The target is the Staphylococcus aureus low molecular weight protein-tyrosine-phosphatase PtpB: MKILFVCTGNTCRSPLAESIAKEVMPNHQFESRGIFAVNNQGVSNYVEDLVEEHHLAETTLSQQFTEADLKADIILTMSYSHKELIEAHFGLQNHVFTLHEYVKEAGEVIDPYGGTKEMYVHTYEELVSLILKLKDIIC

The starting design is a 91-residue minibinder: MSLAEAYDLLRRYVAYLERRRNVKIDAEFELDVRPSKRRPGSVDVDYEAYLEVRRKDPSDPERDEEILALVERNLRELFAAAARVAKAHNQ

Computed backbone of the complex, before any changes:
């Protein structure tokens, strides 16, 4: 199964989610994209530090979300705004959800960009919790 | 993504939010594109934005204030990201 994580810039939330998911569920294919991404950018330093500290899969470079990405089996966005932007641009999609919504939780993954290390640690912990619930759903 | 495509997507998204969230959004942003002094033959892109999110109905439940703050924060994030993409596209 190919699953895409989507955030705004693809340098903070979605690449961290990708690295966590690859480590936790190595039998599925995970990638990430940004709604407004500059292609081929590295992740933020705090994300790199978390990936190294927790021995997660190596991060990937940023990629702009395009229409071709709608071919993924499931698209999991960090916020409702990302889901709504995909719908506004490409029409309603039956395989696009927020990550929270998909695992039946309330909320969104708040953007840590420009924030403190503690905000990034919180984002990491939240994503681990959500992705473990995702694992229980998709096996 | 071009500047024009990003702008059109943001405009459509603002209209969608006004309907779905029952808010009024006054959004003006200006992307200033000018020749780069540091990179001849290239351009610099700066942005300035005015963004105000208000409830359409002046009734005052605390939940509406949380929705307004969330919408404003998300739009500011998106505007800033669109400006970065426009800058990269014109480099």
């Amino acid at each position: 199964m190919k699953i895409l994580f989507v955030c705004t810039g693809n340098t903070c939330r979605s690449p961290l989610a990708e690295s966590i998911a690859k480590e936790v569920m190595p039998n599925h294919q995970f990638e990430s994209r940004g709604i407004f991404a500059v292609n081929n950018q590295g992740v933020s330093n705090y994300v790199e530090d978390l990936v190294e500290e927790h021995h997660l899969a190596e991060t990937t470079l940023s990629q702009q979300f395009t229409e071709a990405d709608l071919k993924a089996d499931i698209i999991l966005t960090m916020s409702y705004s990302h889901k709504e932007l995909i719908e506004a641009h490409f029409g309603l999609q039956n395989h696009v959800f927020t990550l929270h919504e998909y695992v039946k939780e309330a909320g969104e993954v708040i953007d840590p960009y420009g924030g403190t290390k503690e905000m990034y640690v919180h984002t990491y912990e939240e994503l681990v919790s959500l992705i473990l619930k995702l694992k229980d759903i998709i096996c | 993504m071009s500047l024009a495509e990003a702008y059109d997507l943001l405009r459509r998204y603002v209209a969608y939010l006004e309907r779905r969230r029952n808010v009024k959004i006054d959004a003006e942003f200006e992307l200033d594109v000018r020749p780069s002094k540091r990179r001849p033959g290239s351009v610099d892109v700066d942005y300035e934005a005015y963004l105000e999110v208000r409830r359409k109905d002046p009734s005052d439940p605390e939940r509406d204030e949380e929705i307004l703050a969330l919408v404003e924060r998300n739009l500011r994030e998106l505007f800033a990201a669109a400006a970065r993409v426009a800058k990269a596209h014109n480099q």

The site has two main parts. A target loop presents F36, which the binder surrounds with M1, A6, L9, L10, L78, A81, A82 and V85. Nearby, a target helix carries S81, E84, L85, A88 and H89. The binder's first helix meets target E84 with Y13, Y16, R20 and R21, while its second helix reaches from target E108 to target V38. Below, residues are the binder's unless marked as the target's.

All structures and binding outcomes here are computational predictions, presumably reasonable but not measured.

## Variant 1: V85→I

From what the model says, V85→I likely enhances binding. In the second helix, valine lies against target F36 and A37; isoleucine keeps only the F36 contact, and its extra carbon may fit the ring better. Elsewhere, M1 reaches target Q64 and R73 pairs with target E108, while R20 lets go of target E84. This becomes the running best.

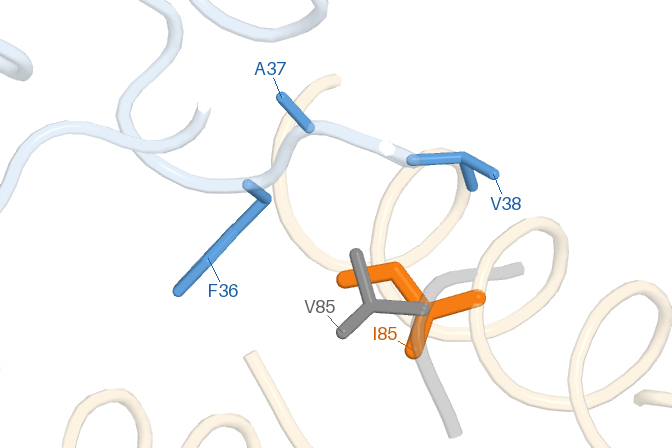
V85→I beside target F36, A37 and V38, with the old side chain gray, the new one orange and target residues blue. These views use one predicted model apiece and draw its polar contacts as dashes; the description keeps to bonds found in a majority of the models.

## Variant 2: L9→F/N74→Q

In the presence of L9→F/N74→Q, predicted binding appears diminished. F9 keeps the leucine's contacts with target F36, L85 and H89 and adds target I35, while Q74 gains a hydrogen bond to target S81. However, Y13 leaves that serine and R73 loses its salt bridge, so the larger side chains may gain contacts at their neighbors' expense.

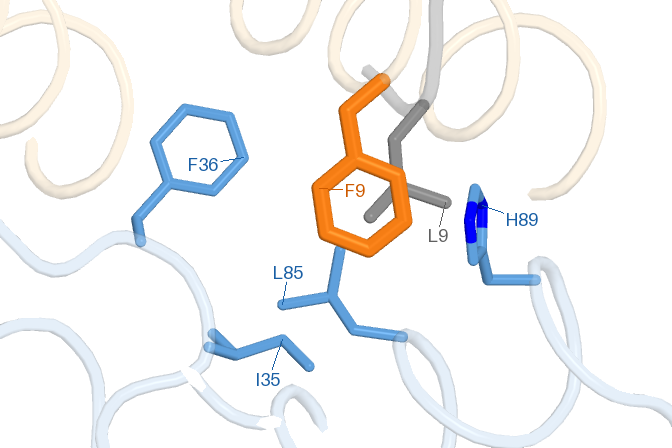
L9→F among target I35, F36, L85 and H89.

## Variant 3: A6→I

For A6→I, computed binding is much lower. A6 sits in the first helix against target F36, and with isoleucine the model cannot place the binder reliably. A branched side chain may crowd the ring in this version of the interface, but there are no dependable contacts to confirm it.

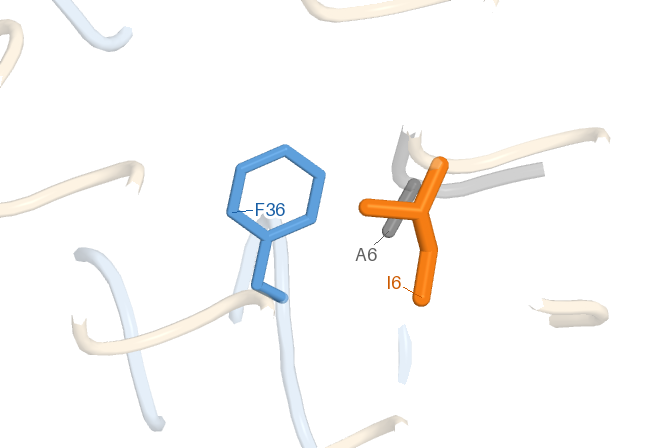
A6→I next to target F36.

## Variant 4: N74→H/A81→L

With N74→H/A81→L, modelled binding weakens sharply. In the second helix, N74 rests on target S81 and A81 on target F36. Enlarging both leaves the binder's placement uncertain. Crowding is plausible, though either substitution could be responsible.

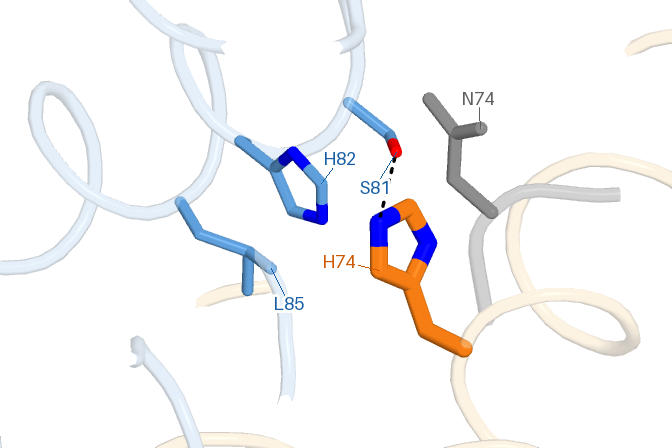
N74→H near target S81, H82 and L85, with the old binder laid onto the new pose.

## Variant 5: M1→Y

For the M1→Y variant, the predicted affinity declines. At the binder's N-terminus, tyrosine keeps the methionine's contacts with target F36 and Q64 and adds a hydrogen bond to target H89. L9 loses that histidine, however, and R73 its salt bridge. Flexible methionine may share this space more easily than a rigid ring.

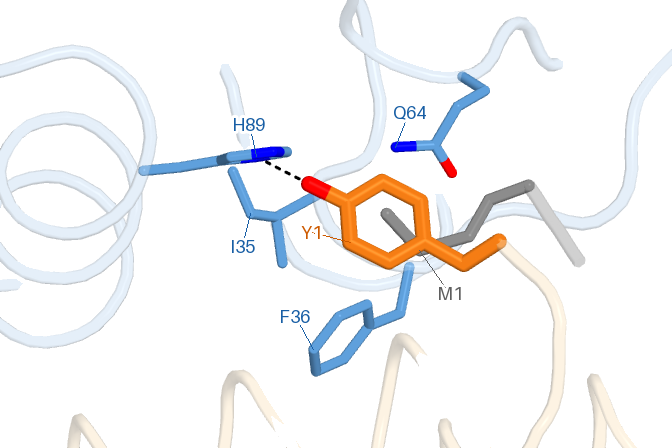
M1→Y with target I35, F36, Q64 and H89.

## Variant 6: R12→N/Y16→H

R12→N/Y16→H is predicted to render the binder less potent than the running best. R12 hydrogen-bonds to the backbone of target A88, which the shorter asparagine hardly reaches. H16 settles on that alanine, giving up the tyrosine's packing on target E84 and hydrogen bond to target E87. Y13 also loses its bond to target E84, so a thinner polar network probably explains the decline.

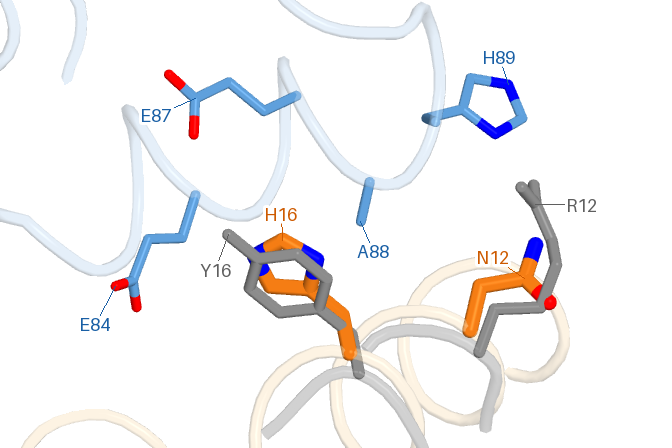
R12→N/Y16→H facing target E84, E87, A88 and H89.

## Variant 7: L10→Q

From what the model says, L10→Q likely diminishes binding greatly. L10 is part of the nonpolar lining around target F36, and with glutamine no trustworthy complex emerges. A polar amide may be costly to bury here, or may disturb the binder's own packing.

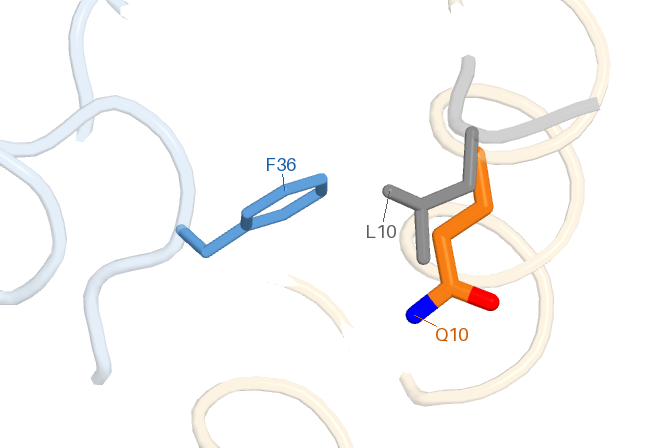
L10→Q beside target F36.

## Variant 8: R21→Y/N74→D

In the presence of R21→Y/N74→D, modelled binding appears diminished. Tyrosine only grazes target E84, where arginine makes a salt bridge. D74 still touches target S81 but brings negative charge close to target E84 and E108. Both changes plausibly suit this acidic patch poorly, even though R20 takes up a bridge to target E84.

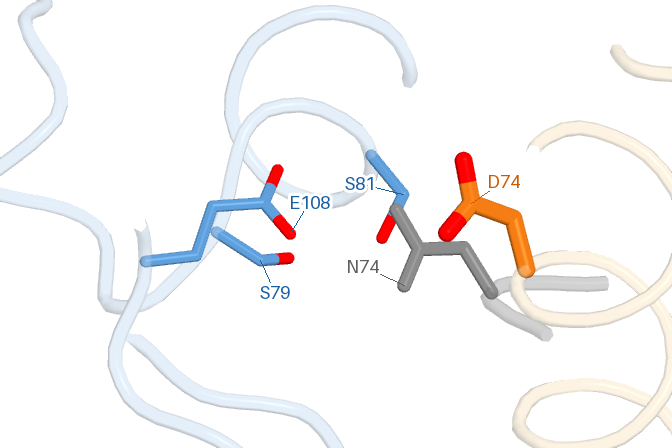
N74→D near target S79, S81 and E108.

## Variant 9: L9→K/R21→S

For L9→K/R21→S, expected binding is lower. Lysine keeps the contacts with target F36, L85 and H89, but carries a charge into a largely nonpolar spot. Serine is too short to hold target E84, and the salt bridge goes. Either cost could account for the result.

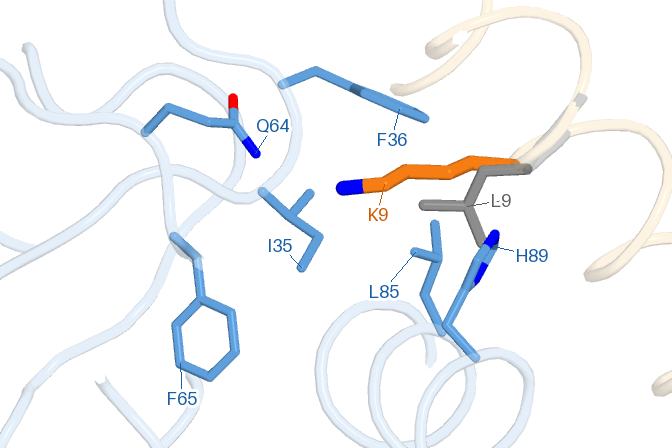
L9→K among target I35, F36, Q64, F65, L85 and H89.

## Variant 10: A88→V

With A88→V, predicted binding holds steady. Both side chains meet target V38 near the end of the binder's second helix, where there seems to be room to spare. M1 gains a backbone hydrogen bond to target A37, while A81 slips off target F36. The running best still carries only V85→I.

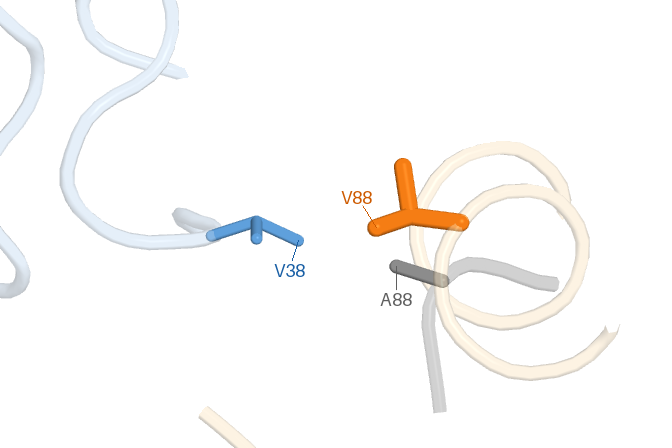
A88→V next to target V38.

## Variant 11: L70→K/A82→I

For the L70→K/A82→I variant, the computed affinity improves greatly. In the running best, A82 has no lasting target contact, whereas isoleucine reaches target F36. L70 only brushes target E108, and K70 makes no stable contact, though its charge may suit the acidic surroundings. Y16 also gains packing on target E87 and A88, while L10 leaves target F36. Better filling around that ring is the likelier explanation, but neither substitution is tested alone. Both are carried forward.

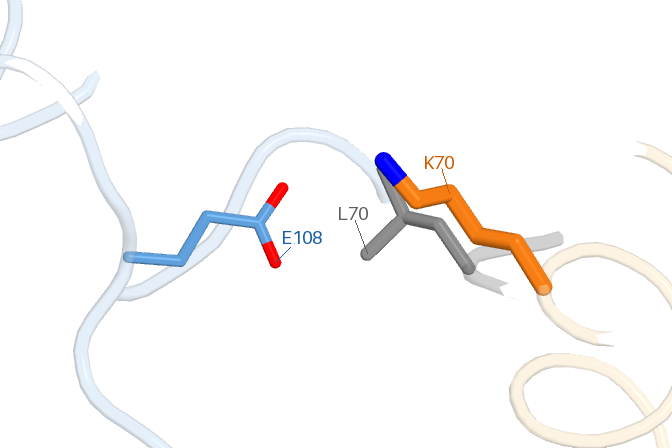
L70→K near target E108.

## Variant 12: A6→F/R84→G

A6→F/R84→G is expected to render the binder far less potent than the running best. F6 touches target F36 and Q64 and seems to displace M1, which loses target F36 and its backbone bond to target A37. Glycine removes the packing of R84 on target Y113 and may also loosen the second helix.

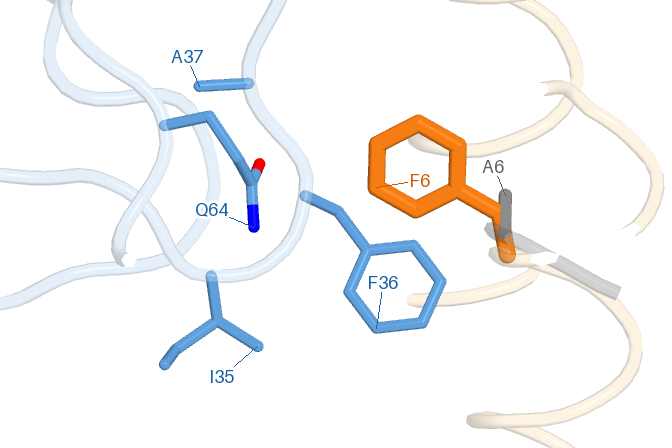
A6→F with target I35, F36, A37 and Q64.

## Variant 13: R55→L/A80→P

From what the model says, R55→L/A80→P likely enhances binding slightly. Neither position 55, on a strand, nor position 80, in the second helix, holds a target contact before or after. E77 loses its bonds to target T8 and R13, along with an unfavorable approach to target D111. The contacts do not clearly explain the gain, and proline usually strains a helix. Both substitutions join the running best.

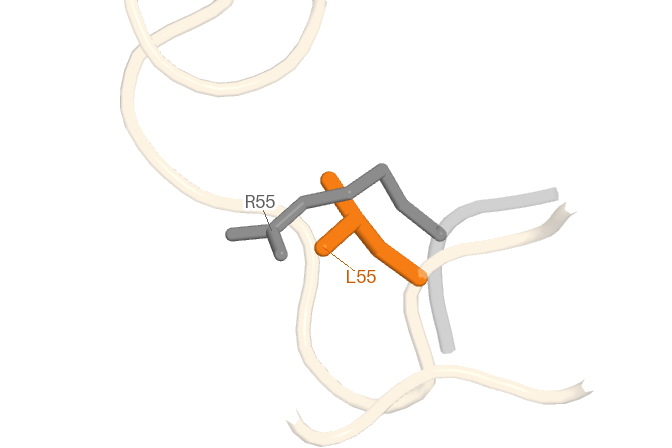
R55→L, with no target residue close enough to draw.

## Variant 14: L17→Y/R21→F

In the presence of L17→Y/R21→F, predicted binding appears greatly diminished. Y17 packs against and hydrogen-bonds to target E84, which leucine scarcely reaches, but F21 abandons the salt bridge to that glutamate. A neutral bond may be a poor replacement for the charge pair. M1 also loses target A37 and Q64, and L9 loses target L85.

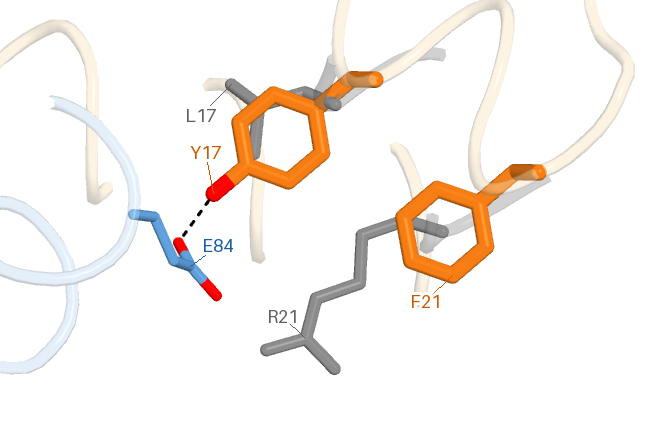
L17→Y/R21→F beside target E84.

## Variant 15: L9→V/R84→Y

For L9→V/R84→Y, modelled binding is much lower. The shorter valine keeps target F36 and L85 but misses target H89, and Y84 loses the arginine's hydrogen bond and packing with target Y113. The binder shifts, taking A6 off target F36 and R21 off target E84, perhaps because two separate supports weaken together.

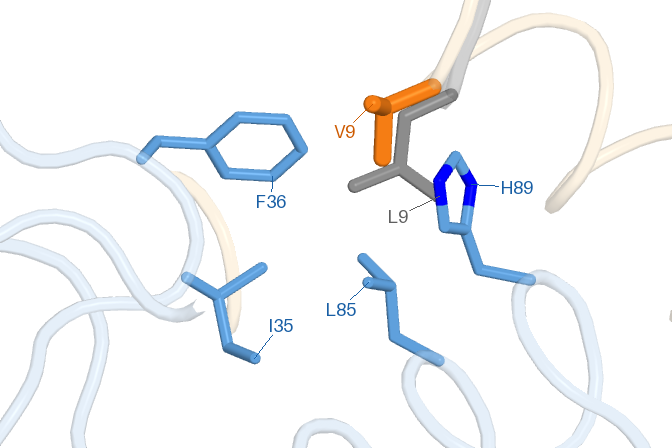
L9→V among target I35, F36, L85 and H89.

## Variant 16: R12→Q

With R12→Q, computed binding holds steady. R12 by now only skims target A88 and H89, and glutamine makes a hydrogen bond to the histidine. R20 replaces R21 as the partner of target E84, while N74 and R84 lose packing. Gains and losses seem to cancel, and the running best is unchanged.

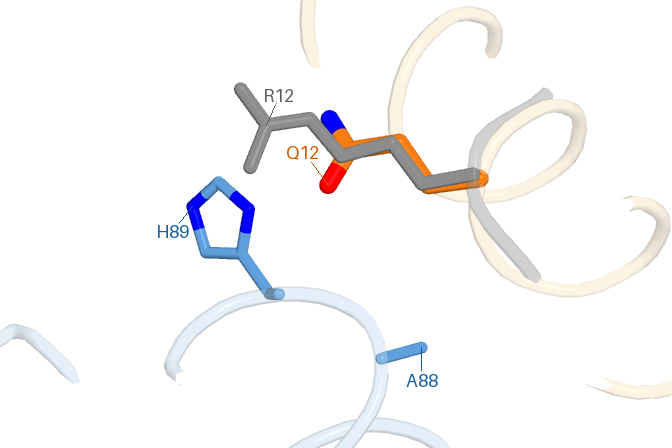
R12→Q facing target A88 and H89.

## Variant 17: R84→N/I85→M

For the R84→N/I85→M variant, the predicted affinity stays about level. N84 trades target Y113 for a hydrogen bond to target Q41, and methionine covers target F36 and V38 as isoleucine now does. Keeping a polar link beside nonpolar packing may be enough. Neither substitution is kept.

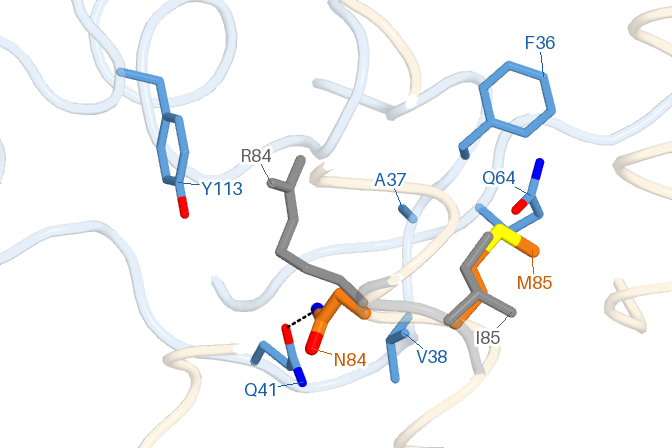
R84→N/I85→M with target F36, A37, V38, Q41, Q64 and Y113.

## Variant 18: A6→I/Y16→D

A6→I/Y16→D may, by prediction, leave the binder about as potent as the running best. I6 touches target F36 as alanine does, while I82 loses the ring and L10 regains it. D16 gives up the tyrosine's contacts with target E84, E87 and A88. The contacts do not explain why this costs so little. Set against variant 3, it suggests that tolerance for I6 depends on the rest of the sequence. The pair is not adopted.

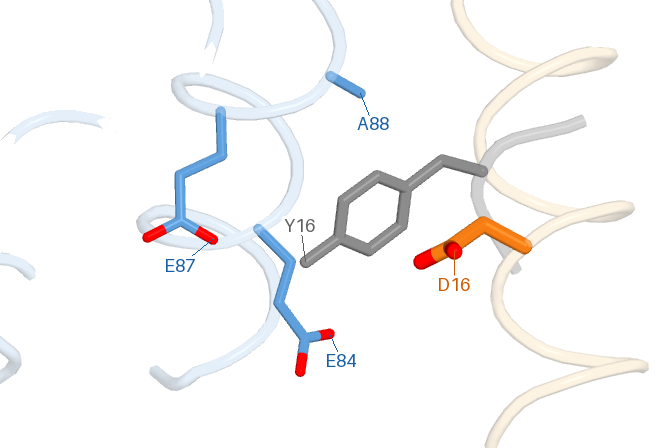
Y16→D facing target E84, E87 and A88.

## Variant 19: L9→F

From what the model says, L9→F likely diminishes binding greatly. Phenylalanine again adds target I35 to the leucine's contacts, but R21 loses its bridge to target E84, N74 leaves target S81, and R84 no longer lies against target Y113. Here the substitution stands alone, suggesting that its bulk unsettles distant parts of the interface.

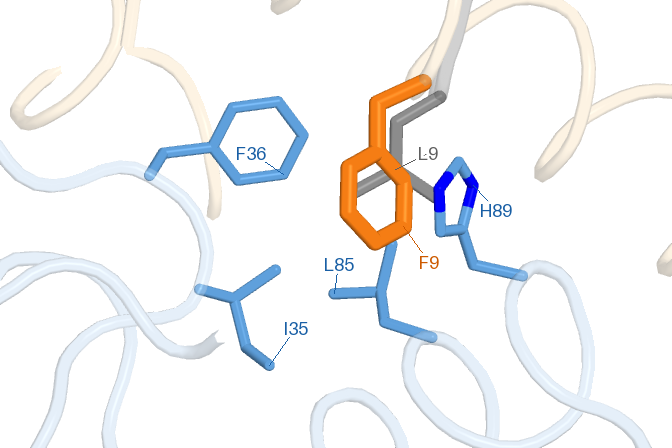
L9→F beside target I35, F36, L85 and H89.

## The resulting design and the site's preferences

The overall best is variant 13, which carries R55→L/L70→K/A80→P/A82→I/V85→I. Its interface is confidently modelled, and its predicted binding is far better than that of the start.

Its sequence is: MSLAEAYDLLRRYVAYLERRRNVKIDAEFELDVRPSKRRPGSVDVDYEAYLEVRLKDPSDPERDEEILAKVERNLRELFPAIARIAKAHNQ

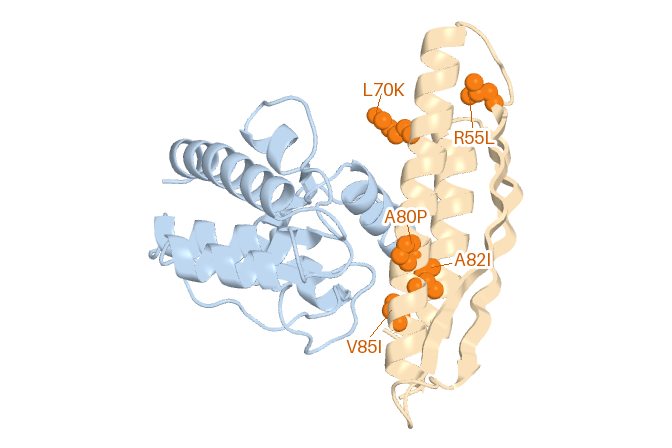
The final complex, with the target pale blue, the binder pale orange and side chains that differ from the start as orange spheres.

The predictions favor a closely fitted, nonaromatic, hydrophobic pocket for target F36, built from M1, A6, L9, L78, I82 and I85. Isoleucine at 85 helps by itself, and methionine there is tolerated alongside N84. Isoleucine at 82 accompanies the largest gain, together with K70. Leucine is the best residue tried at 9, where it spans target F36, L85 and H89, and alanine is the safest at 6.

Around the pocket, the predictions favor hydrogen-bond donors and positive charge: Y13 and R21 for target E84, N74 beside target S81, and a polar side chain at 84 that can reach target Y113 or Q41. Position 12 accepts glutamine and position 88 valine, and Y16 can be spared in at least one setting despite its contacts.

They argue against aromatic rings at 1, 6 and 9 and a polar residue at 10. On the evidence of paired substitutions, they also disfavor charge at 9, an acid at 74, added bulk at 74 and 81, and replacing R21. Near target F36, a larger side chain seems to pay when it fills open space, and to cost when it displaces contacts already there.